The target was 60S ribosomal protein L30 from Cryptophyceae.

Target sequence: METKKTKHVLDSFKTRLNLVIKNGRFSIGYKTTIKLLKKGKCKLVIIANNCLSYRRLELEYYAMLNKCPVNHFFGDNIHLGNICGKPFGSCCFGILDSGNVDVSTFFE

Starting nanobody, numbered sequentially along the chain: QVQLVESGGGSVQAGGSLRLSCAASGQTSSIKIWGWFRQAPGKEREGVAALLSDGSSTYYADSVKGRFTVSLDNAKNTVYLQMNSLKPEDTALYYCAAIDLPFVPRVTPKNFDYWGQGTQVTVSA

All structures and outcomes here came from computer prediction, not from laboratory measurement.

Introduced into this binder, L51F in CDR2 was a neutral change for predicted binding. Neither Leu51 nor Phe51 gave a complex reliable enough to interpret, and the starting design remained the baseline.

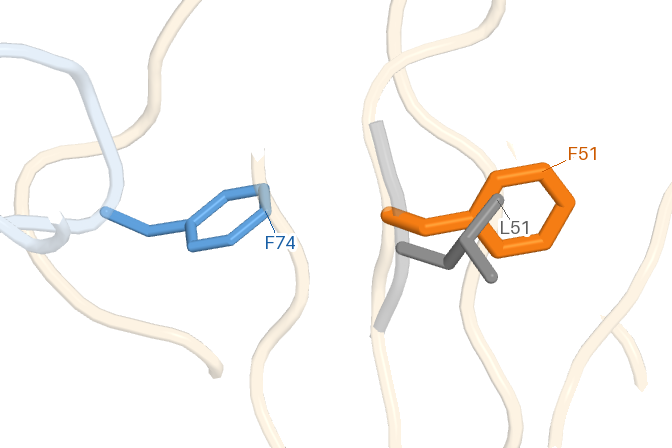
L51F near target Phe74, with the old side chain gray, the new one orange and the target blue. In every panel, a dashed line is a polar contact in that particular model; a bond that most other predictions lack is treated as absent in the text.

What I33Y in CDR1 and L51N did together was reduce predicted binding. The nanobody had no dependable placement before or after, so contacts could not explain the decline. Both mutations were dropped.

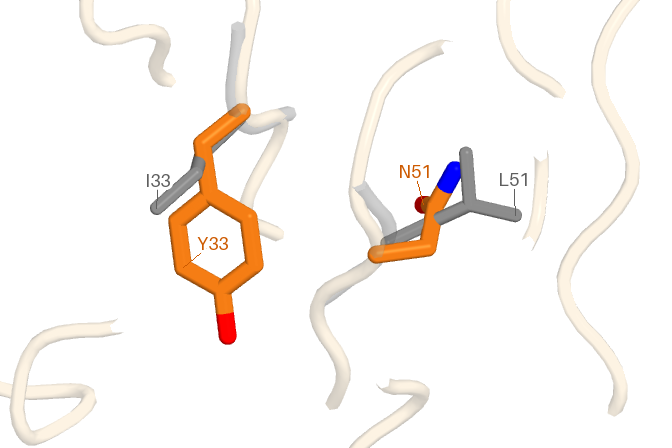
I33Y and L51N, with the old binder overlaid on the new pose and no target residue close enough to draw.

Consider S57M in CDR2. It helped predicted binding and became the baseline. With Ser57 the binder's position had been uncertain; now it was defined, with Met57 against target Asn49, Phe74, Gly75 and Asp76. Methionine's long, flexible side chain plausibly covered a surface that serine was too short to reach.

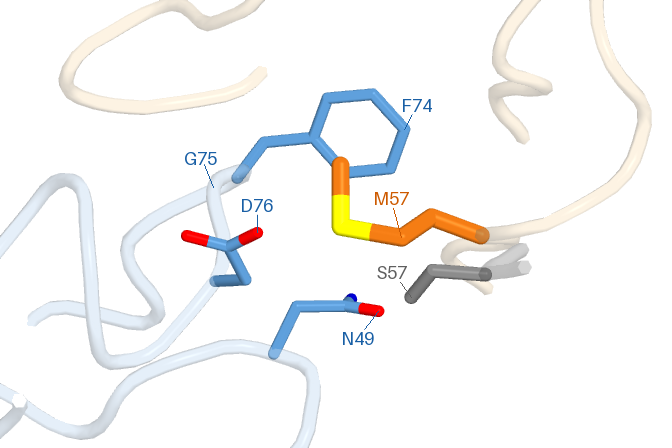
S57M beside target Asn49, Phe74, Gly75 and Asp76.

In the predictions, K110R with F112D in CDR3 appeared to compromise binding severely. Binder Lys110 had formed a salt bridge with target Glu108, and the backbone of binder Phe112 had hydrogen-bonded to target Lys5. The mutant could not be placed reliably and was discarded. Arginine preserved the charge, so trading an aromatic ring for an acid was the more suspect change, though neither was tested alone.

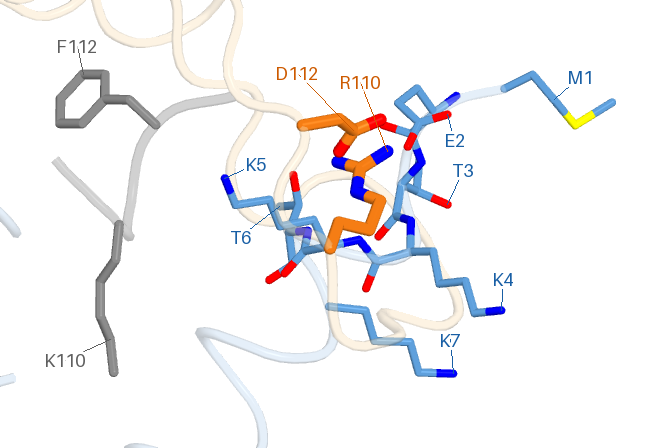
K110R and F112D overlaid on the earlier pose, beside target Met1 through Lys7.

Next came I33S with L101Q in CDR3, modelled as probably looser than the baseline. Binder Ile33 had rested on target Phe74, and binder Leu101 on target Thr6. With both made polar, the complex became uncertain, perhaps through lost nonpolar packing. Neither mutation was kept.

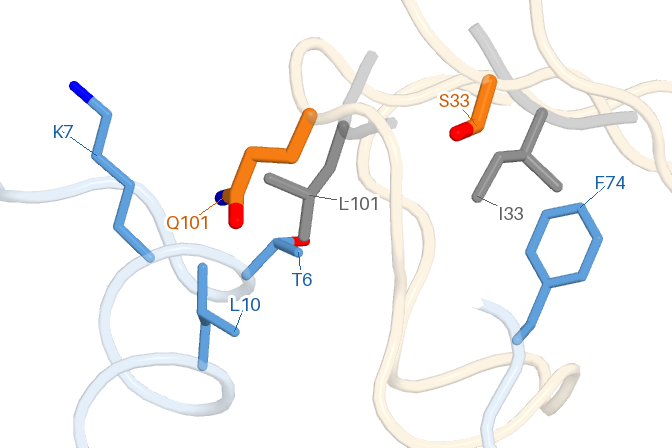
L101Q and I33S with target Thr6, Lys7, Leu10 and Phe74.

I99V in CDR3 was expected to strengthen the complex, and it joined the baseline. Val99 touched target Thr6 just as Ile99 had, but other contacts shifted. Binder Pro105 moved from target Val9 to Leu10, binder Asp113 moved from target Lys5 to Thr3, and binder Phe112 lost its backbone hydrogen bond. The smaller side chain may have let the loop settle differently.

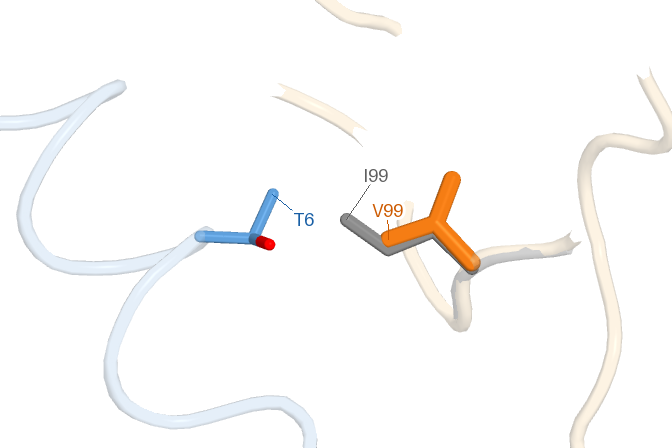
I99V beside target Thr6.

Introduced together, V104S and Y114R were a large setback for predicted binding and were rejected. Binder Val104 had met target Phe74 through both packing and a backbone-to-backbone hydrogen bond, whereas binder Tyr114 had only grazed the target's first residues. No trustworthy pose remained. Serine can make the same backbone bond, so the loss of valine's nonpolar bulk was one possible cause.

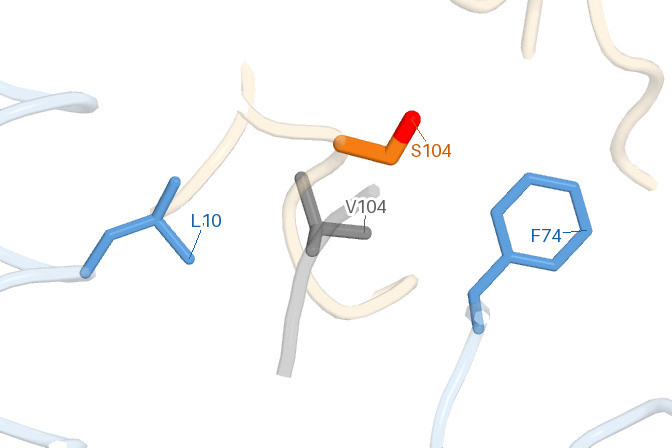
V104S overlaid on the earlier pose, with target Leu10 and Phe74.

What M57P and F103Y did was sharply reduce predicted binding, so the baseline stood. Binder Met57 had covered target Asn49, Phe74 and Gly75, while binder Phe103 had sat among target Leu10, Phe73, His79 and Ile83. The mutant had no clear binding position. Proline may have distorted CDR2, or tyrosine's hydroxyl may have suited that largely hydrophobic pocket poorly.

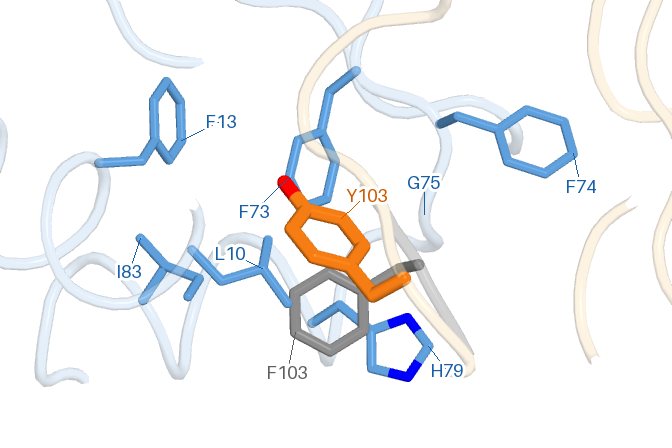
F103Y overlaid on the earlier pose, among target residues including Leu10, Phe73, His79 and Ile83.

Take L101D with F112Y. The pair badly hurt predicted binding, left the pose unresolved and was set aside. Binder Leu101 had lain along target Thr6, Lys7 and Leu10, while binder Phe112 had only brushed Thr6. An acid near a lysine can look attractive, but this stretch of helix may have needed leucine's nonpolar surface more. A contribution from F112Y could not be excluded.

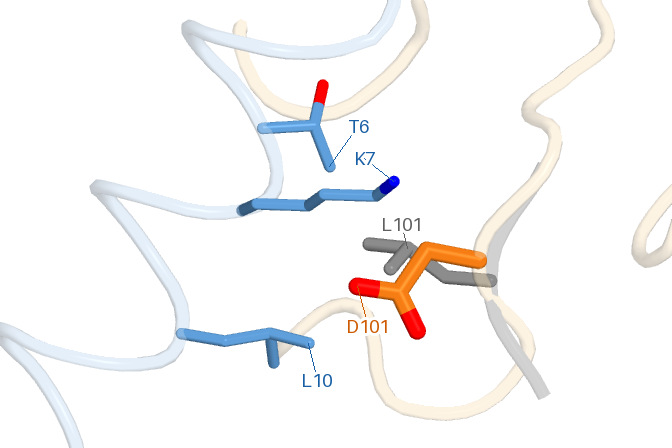
L101D overlaid on the earlier pose, with target Thr6, Lys7 and Leu10.

By computation, V107I appeared to be neutral. Both valine and isoleucine leaned on target Phe74, and the extra carbon found no new partner. The baseline kept Val107.

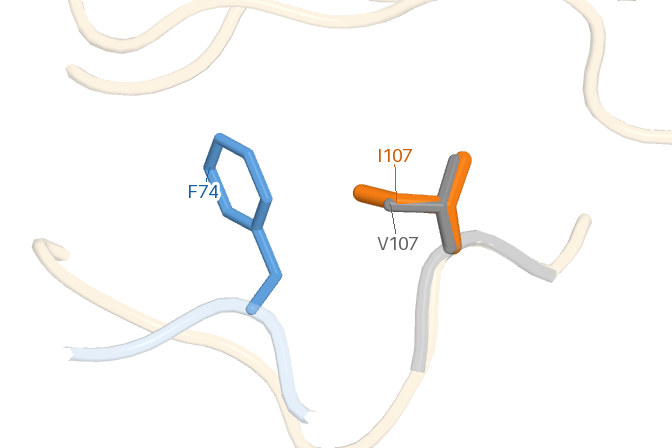
V107I beside target Phe74.

The design with V104D and F112L was modelled as probably far looser than the baseline and was dropped. Binder Val104's packing and backbone bond with target Phe74, and binder Phe112's marginal contact with target Thr6, gave way to an uncertain complex. Burying a charge against an aromatic ring is costly. As with V104S, a polar replacement accompanied a large loss, but again a second mutation clouded the cause.

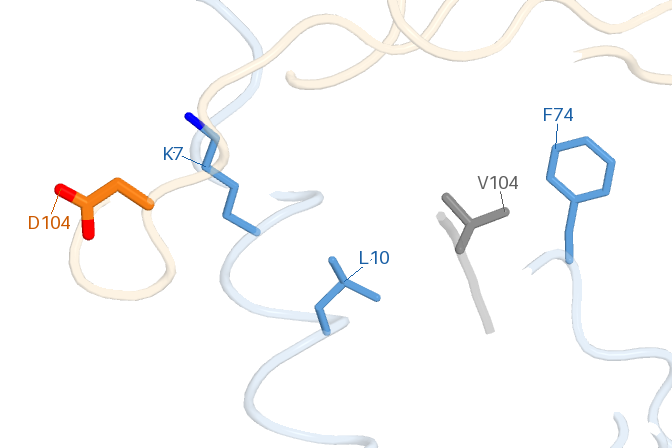
V104D overlaid on the earlier pose, with target Lys7, Leu10 and Phe74.

T108S with N111S was expected to strengthen the complex, and both were carried forward. These CDR3 positions lay at the rim of the interface. Binder Ser108 skimmed target Glu108 as threonine had, and binder Ser111 kept asparagine's faint contact with target Thr6 but not with Val9. Binder Leu101 also stopped packing against target Leu10. The contacts did not explain the gain.

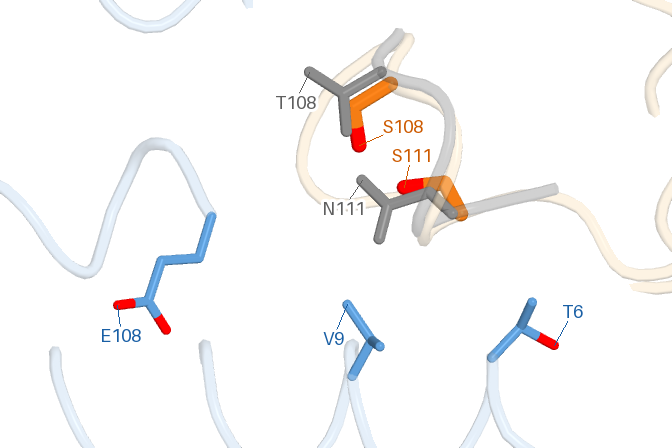
N111S and T108S with target Thr6, Val9 and Glu108.

Introduced as a pair, L52N and P105F were a large improvement for predicted binding and formed the new baseline. Binder position 52 only grazed target Phe74, before and after. Binder Pro105 had touched target Leu10 and Phe13, whereas Phe105 reached target Phe13, Ile46, Asn71, Phe73, Ile83 and Phe106, and its backbone hydrogen-bonded to Asn71. Binder Arg106 also gained a hydrogen bond to target Asn71 and switched another from the backbone of target Phe107 to that of Phe106. An aromatic ring filling a hydrophobic pocket was the likeliest explanation, although no design separated the two mutations.

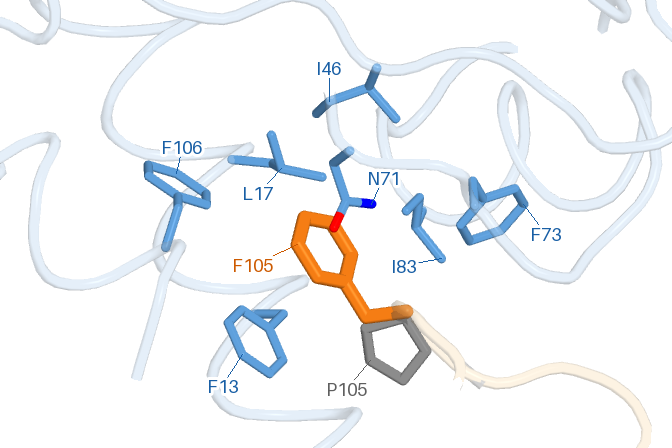
P105F among target Phe13, Leu17, Ile46, Asn71, Phe73, Ile83 and Phe106.

What R106P did was greatly reduce predicted binding, and it was not kept. Binder Arg106 had hydrogen-bonded to target Asn71 and the backbones of target Phe106 and Glu108, while lying against target Phe107. With proline, no credible pose emerged, plausibly because those hydrogen-bond donors were gone. Proline's rigidity may have added to the cost.

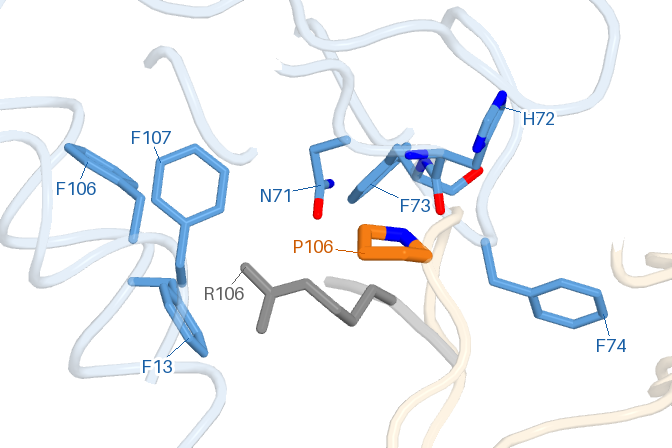
R106P overlaid on the earlier pose, near target residues including Asn71, Phe106 and Phe107.

Now consider M57W with D113Y. The pair substantially hurt predicted binding and was rejected. Binder Trp57 kept methionine's contacts with target Asn49, Phe74 and Gly75 and added Asp76 and His79. Binder Asp113 had packed against and hydrogen-bonded to target Thr6, whereas Tyr113 touched target Thr3 instead. One bond from binder Arg106 also moved from the backbone of target Phe106 to that of Phe107. The lost bond to Thr6 or tryptophan's bulk could have been responsible; either way, wider contact did not guarantee a better design.

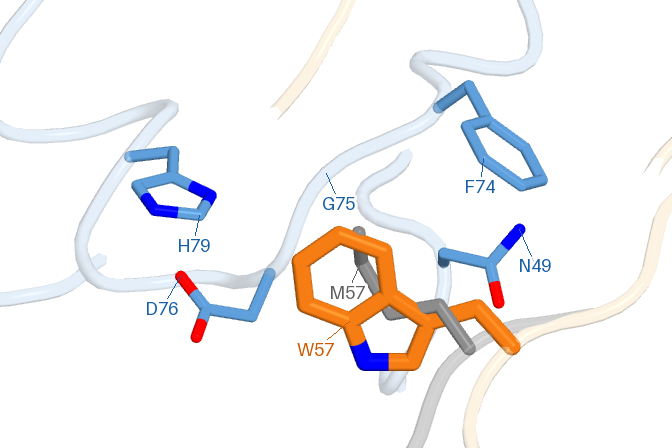
M57W with target Asn49, Phe74, Gly75, Asp76 and His79.

As modelled, R106V appeared to compromise binding heavily, so arginine stayed. Binder Val106 scarcely reached target Asn71 and made none of arginine's hydrogen bonds. Neighbouring binder Phe105 gained contact with target Leu10 but lost Ile46 and Asn71, including its backbone bond. Since valine also fared poorly, the proline result probably reflected more than rigidity: the site seemed to need arginine's reach and hydrogen bonding.

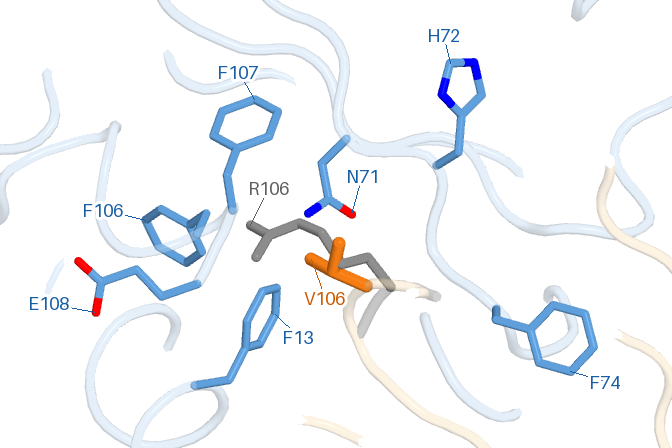
R106V near target residues including Asn71, Phe106, Phe107 and Glu108.

The best design overall carried L52N, S57M, I99V, P105F, T108S and N111S. It was predicted to bind far better than the start, with a confidently modelled interface.

Final sequence: QVQLVESGGGSVQAGGSLRLSCAASGQTSSIKIWGWFRQAPGKEREGVAALNSDGSMTYYADSVKGRFTVSLDNAKNTVYLQMNSLKPEDTALYYCAAVDLPFVFRVSPKSFDYWGQGTQVTVSA

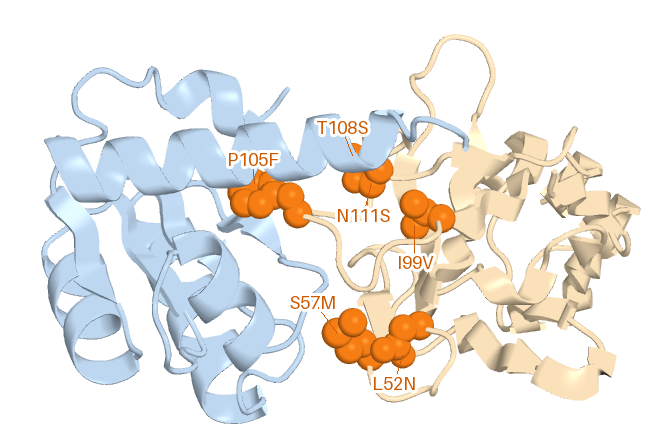
The final complex, with the target pale blue, the binder pale orange and the mutated side chains as orange spheres.

The predictions favored an interface carried mainly by CDR3. Binder Phe103 and Phe105 supplied aromatic rings for the hydrophobic surface around target Phe73 and Ile83. Binder Val104 paired its backbone with target Phe74, which binder Ile33, Ala50, Met57, Tyr59 and Val107 also surrounded. Flexible methionine suited binder position 57, and either valine or isoleucine served at 107. Binder position 106 called for arginine, long enough to hydrogen-bond to target Asn71 and the target's C-terminal backbone. Against target Thr6, the favored binder residues were compact Val99, nonpolar Leu101 and hydrogen-bonding Asp113.

The predictions argued most directly against short or rigid replacements for binder Arg106. On the weaker evidence of paired mutations, they also disfavored more polar residues at binder positions 33, 101, 103 and 104, proline or tryptophan at 57, and replacement of binder Phe112 or Asp113.